Nanobody edits against a thioredoxin from Acholeplasmataceae

The target is a thioredoxin from Acholeplasmataceae, with this sequence: MSNEKQIEDIISKNKNLILIFVKGTNCGVCHAVENRINSTFQNLYPTLDIHYLEIDNSPMFRGQHLIFTIPTLLLFYENVEIHRESRIIDFHRLNKMIKRLI

The starting design is a 113-residue nanobody: EVQLVESGGGVVQPGGSLRLSCVASRITVSDYAMAWYRQTPGNQRDWLATINSGGITKYADSVKGRFTVSRDNAKNTVYLQMNSLRPEDTALYYCRDITGSYWGQGTLVTVSS

Co-folded model of the target and the binder:
């Protein structure tokens, strides 16, 4: 089972808050954002369910969720998308929303 | 505390239309995801539609193509436009701030001939 299919399964079954980060190879901004997610949100919110997708290996996820650019960060809660940000990620807004749910 | 007040429910014949409103206070509807649910007696509340913080909408299969969720940020209000109504759409309709646990009183929609 491909990684993107596993993540779709998680979204459909896990009603808790899920963070999906869509990234690509040779994307410096993606690396910086990923590092900040790992160093900040994983420590602040150890129960936050965080998953990563490579855009080039995720054509069905990209089409189903209309991912047009990278990086793209999605939040799902109770099986629906509640928030997304692309290219420039606002960590203040993300933190405010995540804190409200966890 | 967050307050949500639904309105616009009523009695309508099959094939008719209604527009529900949800006026929010002490929360800015554009900061979070807002959703509509409905409930029939003896059943759990069913999710119908979501408008996320960025304005992206999603619908349950049972209402896709007939219902449209939207918002007016200046009025801090979320709408549910319901078209082509059927008797099985008869229910108590709730607006919800998904990120909070607050539900309004609901507004009753009755679809009958």
């Amino acid at each position: 089972m491909s990684n993107e299919k596993q993540i779709e399964d998680i979204i459909s079954k896990n009603k808790n808050l899920i963070l999906i980060f869509v990234k690509g190879t040779n994307c410096g901004v993606c690396h910086a954002v990923e590092n900040r997610i790992n160093s900040t949100f994983q420590n602040l919110y150890p129960t936050l369910d965080i998953h990563y997708l490579e855009i080039d290996n995720s054509p069905m996820f990209r089409g189903q969720h209309l991912i047009f650019t990278i990086p793209t960060l999605l939040l799902f809660y109770e099986n629906v998308e509640i928030h997304r940000e692309s290219r420039i990620i606002d960590f203040h807004r993300l933190n405010k929303m995540i804190k409200r749910l966890i | 505390e967050v307050q949500l007040v639904e309105s616009g429910g009523g009695v309508v014949q099959p094939g008719g239309s209604l527009r529900l409103s949800c006026v929010a206070s002490r929360i800015t509807v554009s900061d979070y995801a807002m959703a509509w649910y409905r409930q029939t007696p003896g059943n759990q509340r069913d999710w119908l539609a979501t408008i996320n913080s960025g304005g992206i909408t999603k619908y349950a299969d049972s209402v896709k193509g007939r219902f449209t969720v939207s918002r007016d940020n200046a009025k801090n209000t979320v709408y549910l436009q319901m078209n082509s109504l059927r008797p099985e759409d008869t229910a108590l309709y709730y607006c919800r701030d998904i990120t909070g646990s607050y539900w309004g009183q609901g507004t009753l929609v009755t679809v009958s001939s």

All structures and binding verdicts here come from computation, not experiment. Numbering runs sequentially along each chain, and residues belong to the nanobody unless labelled as the target's.

The starting design sits against target strands and a neighbouring helix. In CDR1, Ser30 makes a backbone hydrogen bond to target Arg93, while Tyr32 and Ala33 rest on target Arg100 and Ile82. Framework Trp47 covers target Val80. CDR2 hydrogen-bonds along target Glu81, Ile82 and His83, and its Ile56 leans on target Arg84. In CDR3, Arg96 and Asp97 form salt bridges with target Glu78 and Arg100, while Ile98 and Thr99 add packing. This design is the first running best.

1. What do Tyr32→Val and Ala33→Ser do in CDR1, where the old residues lie against target Arg100 and Ile82, respectively? Result: Predicted binding is much weaker, and no reliable pose emerges. A hydroxyl may suit the nonpolar target Ile82 poorly, but the two edits cannot be separated.

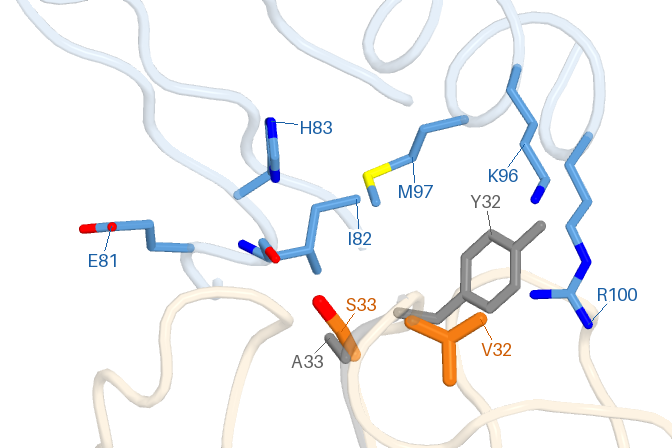
Ala33→Ser and Tyr32→Val overlaid on the earlier pose near target Ile82 and Arg100, with old side chains gray, new ones orange and target residues blue. Only one of the repeated predictions is pictured each time, with dashes for its possible hydrogen bonds; the text counts only contacts that most of the models share.

2. How do Thr50→Asp in CDR2 and Gly100→Ser in CDR3 fare? Thr50 grazes target Val80 and Glu81, and Gly100 brushes target Arg100. Result: Predicted affinity decreases, and the placement is uncertain. Aspartate could repel target Glu81, or the loop may need glycine's flexibility.

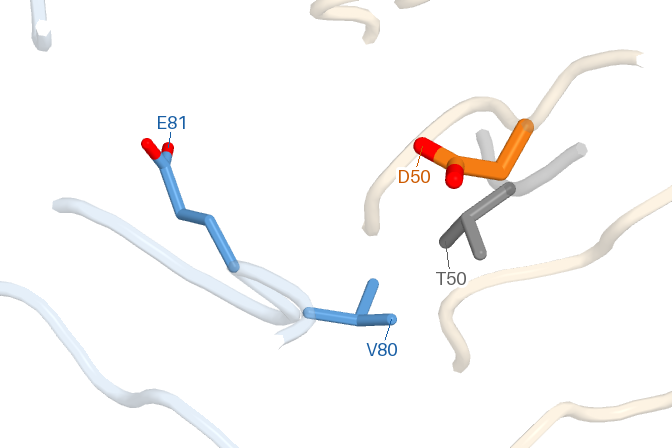
Thr50→Asp beside target Val80 and Glu81.

3. What follows from Arg96→Tyr and Gly100→Leu? Arg96 pairs with target Glu78, while Gly100 only skims target Arg100. Result: The pair is predicted to be strongly deleterious, leaving no dependable pose. Tyrosine cannot form the salt bridge, which is one plausible cause.

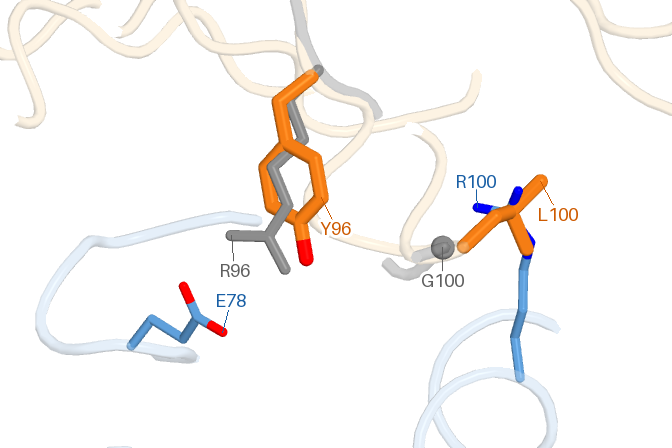
Arg96→Tyr and Gly100→Leu overlaid on the earlier pose near target Glu78 and Arg100.

4. What about Asp31→Thr with Thr50→Ile? Asp31 lightly touches target Arg93, Lys96 and Met97, and Thr50 borders target Val80 and Glu81. Result: Predicted affinity decreases sharply, with no settled pose. Such faint original contacts do not explain the drop.

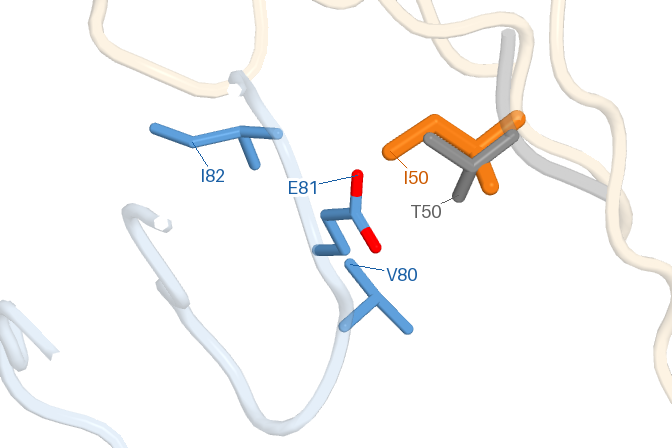
Thr50→Ile near target Val80, Glu81 and Ile82.

5. How does CDR3 respond to Arg96→Asp and Ile98→Asp, at its salt bridge with target Glu78 and its packing against target Tyr77? Result: Predicted binding is far weaker, and the pose is unresolved. Two new acids near target Glu78 probably bring repulsion while sacrificing nonpolar contact.

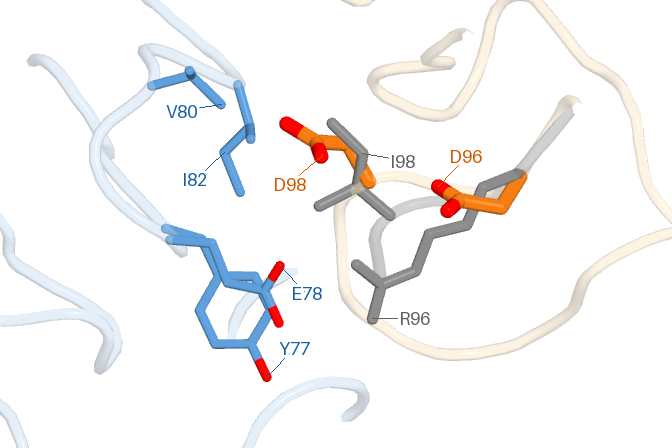
Ile98→Asp and Arg96→Asp overlaid on the earlier pose near target Tyr77 and Glu78.

6. What happens with Asp31→Ser and Tyr32→Asn? Asp31 skirts target Arg93, Lys96 and Met97, and Tyr32 rests on target Arg100. Result: The edits are predicted to be deleterious, and no trustworthy pose appears. This version of the interface may depend on the tyrosine's packing.

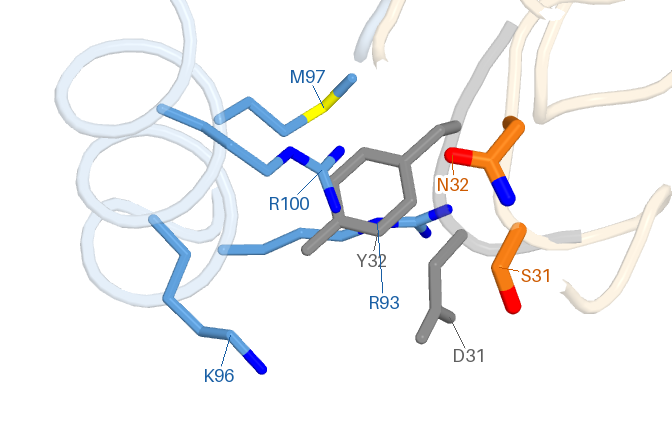
Tyr32→Asn and Asp31→Ser near target Arg93, Met97 and Arg100.

7. What do Asn52→Leu and Gly54→Glu do in CDR2? Asn52 hydrogen-bonds to target Glu81 and lies against target Ile82, whereas Gly54 has no lasting contact. Result: Predicted binding is stronger, and this candidate becomes the running best. Leu52 packs against both target residues. Ser53 trades its bonds to target Ile82 and His83 for one to target Arg93, which also gains a backbone hydrogen bond with Asp31. Lys58 forms a salt bridge with target Glu81. Nonpolar packing and this rearrangement may outweigh Glu54's like charge near target Glu81, though neither edit is tested alone.

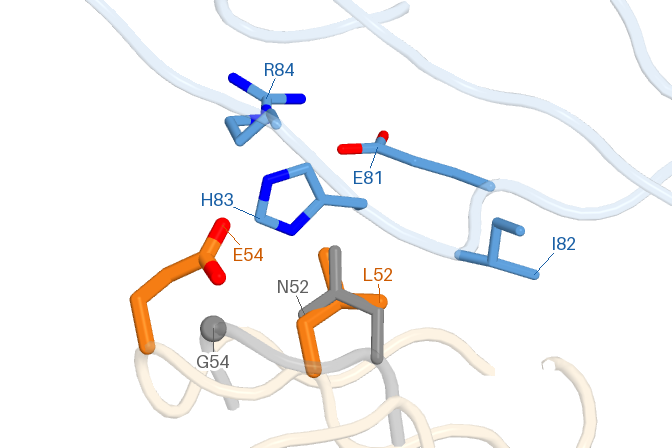
Asn52→Leu and Gly54→Glu near target Glu81, Ile82 and Arg84.

8. How do Tyr32→Arg and Asp97→Asn compare, given that Tyr32 leans on target Arg100 and Asp97 forms a salt bridge with it? Result: Predicted affinity decreases. Neither new residue holds a steady contact, Thr99 lets go of target Arg100, and Ser53 loses target Arg93, despite new contacts elsewhere. Adding positive charge and removing negative charge probably suits this basic helix poorly.

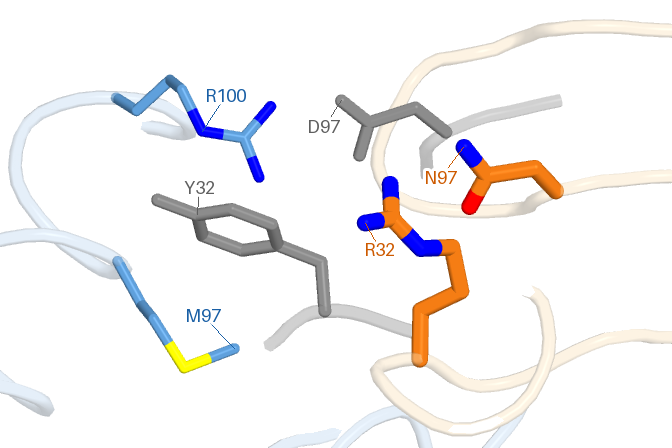
Tyr32→Arg and Asp97→Asn near target Met97 and Arg100.

9. What comes of Lys58→Arg in CDR2 and Thr99→Ile in CDR3? Lys58 pairs with target Glu81 near the like-charged target Arg84. Thr99 touches target Ile82 and Arg100, hydrogen-bonding to the latter. Result: The pair is predicted to be beneficial and joins the running best. Arg58 keeps both charge interactions and adds a hydrogen bond to the target Gln64 backbone. Ile99 packs against target Ile82, Met97, Arg100 and Leu101. Filling this largely nonpolar patch may more than repay the loss of the Tyr32 and Asp97 contacts with target Arg100.

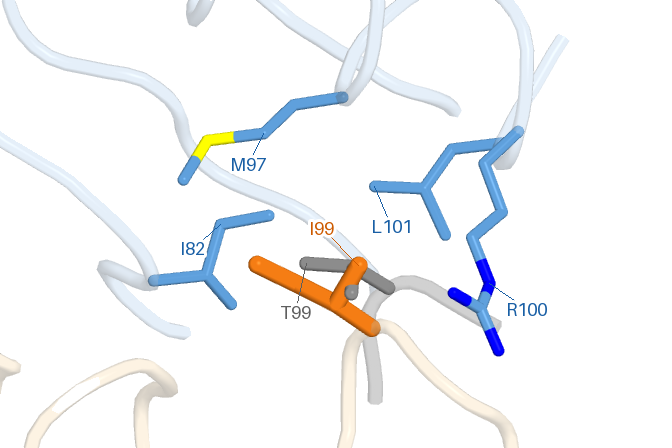
Thr99→Ile among target Ile82, Met97, Arg100 and Leu101.

10. What is the effect of Arg58→Thr with Tyr102→Leu? Arg58 bonds to target Gln64 and Glu81, and Tyr102, in CDR3, grazes target Arg100. Result: The pair is predicted to be roughly neutral, so the running best stands. Thr58 scarcely reaches target Glu81, Leu102 has no steady partner, and Ile99 loses target Met97. Arg58's bonds therefore seem dispensable, suggesting that Ile99 matters more to the previous gain.

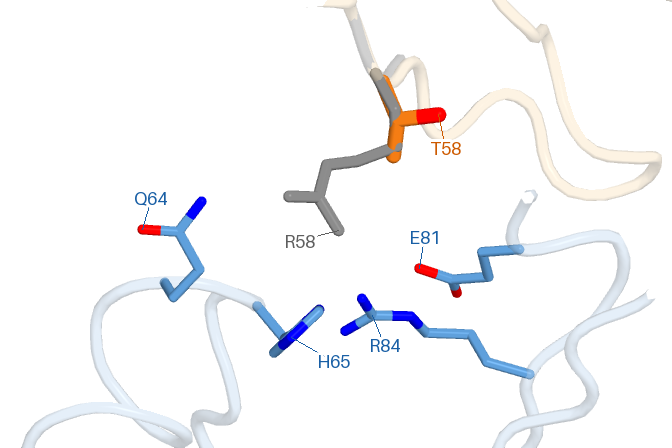
Arg58→Thr near target Gln64, Glu81 and Arg84.

11. How do Thr50→Leu and Ile99→Ser fare? Thr50 brushes target Val80 and Glu81, while Ile99 sits among target Ile82, Met97, Arg100 and Leu101. Result: Predicted binding is much weaker. Leu50 packs on target Val80 and Asp97 regains its salt bridge, but Ser99 offers only a hydrogen bond to target Arg100. Emptying the nonpolar patch is the likely cost.

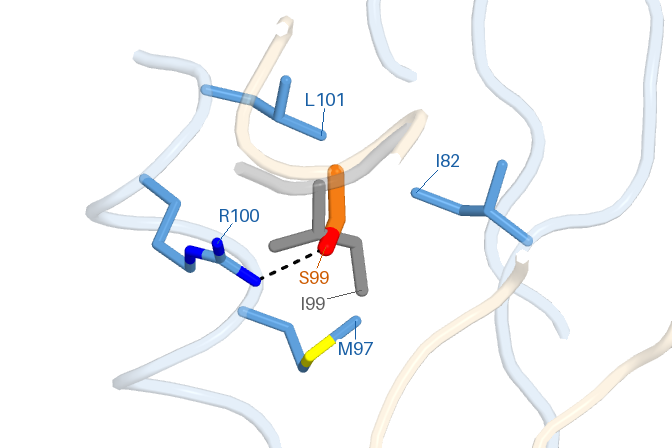
Ile99→Ser among target Ile82, Met97, Arg100 and Leu101.

12. What about Ala33→Leu and Thr50→Arg, where alanine meets target Ile82 and threonine skims target Val80 and Glu81? Result: Predicted affinity decreases steeply, without a reliable pose. Either larger side chain could crowd the target strand.

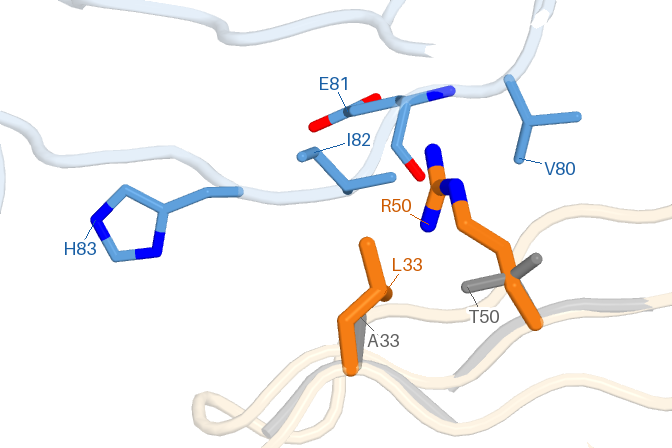
Thr50→Arg and Ala33→Leu overlaid on the earlier pose near target Val80, Glu81 and Ile82.

13. What follows from Leu52→Thr and Gly100→Asp? Leu52 covers target Glu81 and Ile82, and Gly100 lightly touches target Arg100. Result: The edits are predicted to be highly deleterious, and the placement is uncertain. Threonine may be too short for leucine's packing, and losing glycine could strain CDR3.

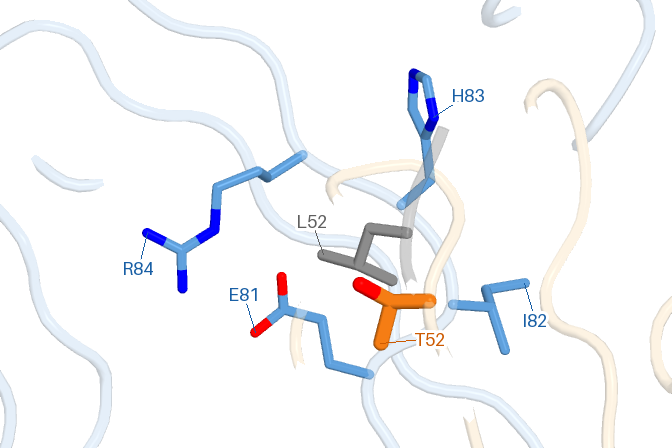
Leu52→Thr near target Glu81 and Ile82.

14. What do Arg58→Gln and Ile99→Thr do? Arg58 engages target Gln64 and Glu81, and Ile99 spans target Ile82, Met97, Arg100 and Leu101. Result: Predicted binding is weaker. Gln58 hydrogen-bonds to target Glu81. Thr99 hydrogen-bonds to target Arg100 and keeps most of the packing, but misses target Met97. The Tyr32 and Asp97 contacts with target Arg100 return, so the smaller nonpolar surface at position 99 seems the likelier cause.

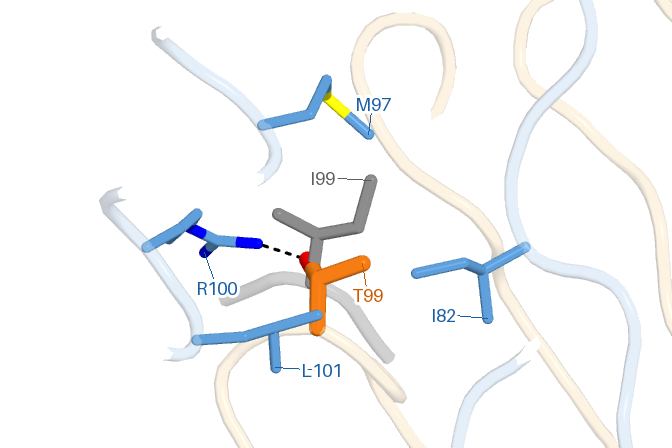
Ile99→Thr among target Ile82, Met97, Arg100 and Leu101.

15. How do Asp31→Ser and Tyr32→Asn fare on the present running best? Here Asp31 makes a backbone hydrogen bond to target Arg93, and Tyr32 has no steady contact. Result: Predicted affinity increases, and both edits are carried forward. Ser31 keeps the bond, Asn32 brushes target Arg93 and Met97, and Ile99 and Gly100 gain backbone hydrogen bonds to target Arg100. The same pair is unfavorable in candidate 6, but the tyrosine no longer packs here, so shrinking it may let CDR3 settle.

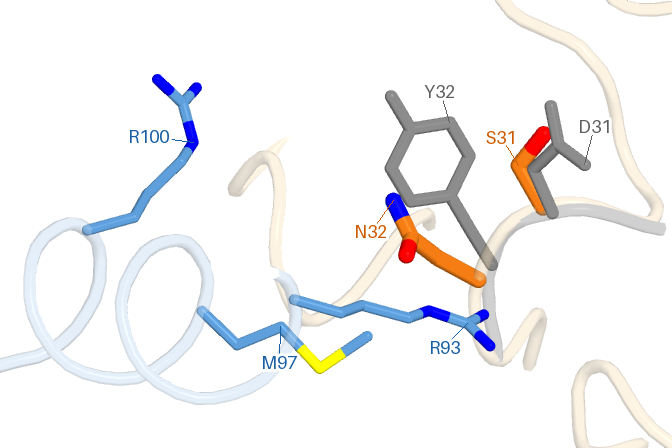
Tyr32→Asn and Asp31→Ser near target Arg93, Met97 and Arg100.

16. What happens with Asn32→Phe and Leu52→Ala? Asn32 grazes target Arg93 and Met97, while Leu52 lies across target Glu81 and Ile82. Result: Predicted binding is far weaker, with no dependable pose. Alanine probably leaves a gap over the strand, and the restored ring may crowd the helix.

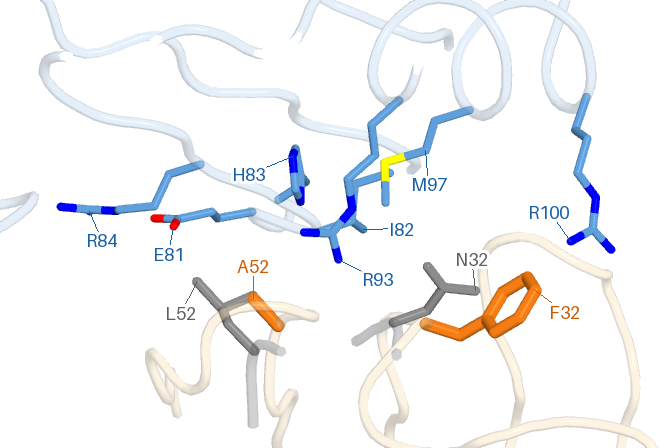
Leu52→Ala and Asn32→Phe near target Glu81, Ile82, Arg93 and Met97.

17. What comes of Ile98→Leu and Tyr102→Leu? Ile98 now rests on target Ile82, and Tyr102 skims target Arg100. Result: Predicted affinity decreases greatly. Leu98 still meets target Ile82, but Leu102 has no steady contact, and Ser31, Ile99 and Gly100 lose their backbone hydrogen bonds to the target. Since Tyr102→Leu appears in an earlier neutral pair, altered branching at position 98 may be shifting the loop, though the backgrounds differ.

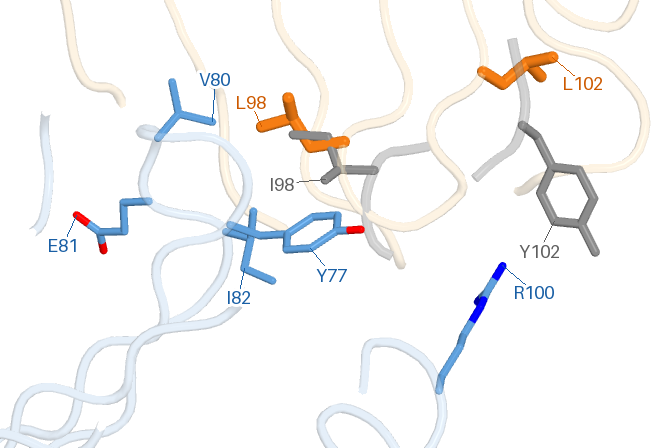
Ile98→Leu and Tyr102→Leu near target Ile82 and Arg100.

The overall best is candidate 15, which carries Asp31→Ser, Tyr32→Asn, Asn52→Leu, Gly54→Glu, Lys58→Arg and Thr99→Ile. Its interface is confidently modelled, and its predicted binding is much stronger than the starting design's.

Its sequence is: EVQLVESGGGVVQPGGSLRLSCVASRITVSSNAMAWYRQTPGNQRDWLATILSEGITRYADSVKGRFTVSRDNAKNTVYLQMNSLRPEDTALYYCRDIIGSYWGQGTLVTVSS

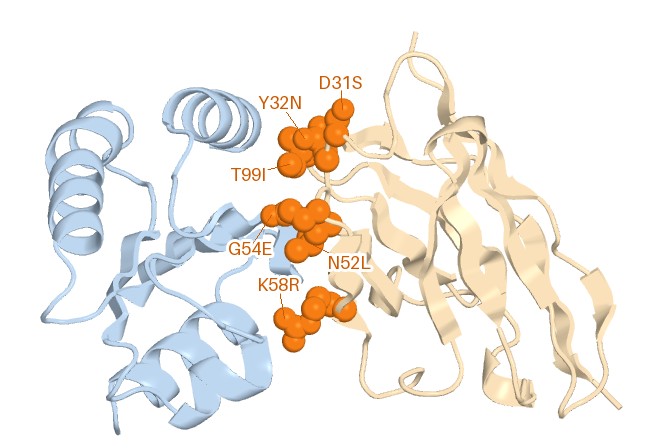
The whole final complex, with the target pale blue, the nanobody pale orange and side chains that differ from the start as orange spheres.

What does this target want from a binder? The predictions favor nonpolar cover around target Ile82, supplied by a small Ala33 together with Leu52, Ile98 and Ile99, the last reaching target Met97 and Arg100. Trp47 and Ile56 extend the packing to target Val80 and Arg84. Around this core, they favor positive Arg96 opposite target Glu78, hydrogen bonds from Ser31 and Ser53 to target Arg93, and backbone bonds from Ile99 and Gly100 to target Arg100. Position 58 appears more tolerant, and small polar residues suit positions 31 and 32 once the other edits are in place.

The predictions argue against shrinking Leu52 or Ile99, reshaping Ile98, or adding positive charge beside the target's basic helix. Every candidate replacing Ala33, Thr50, Arg96 or Gly100 also has weaker predicted binding, although paired edits leave each position's share uncertain.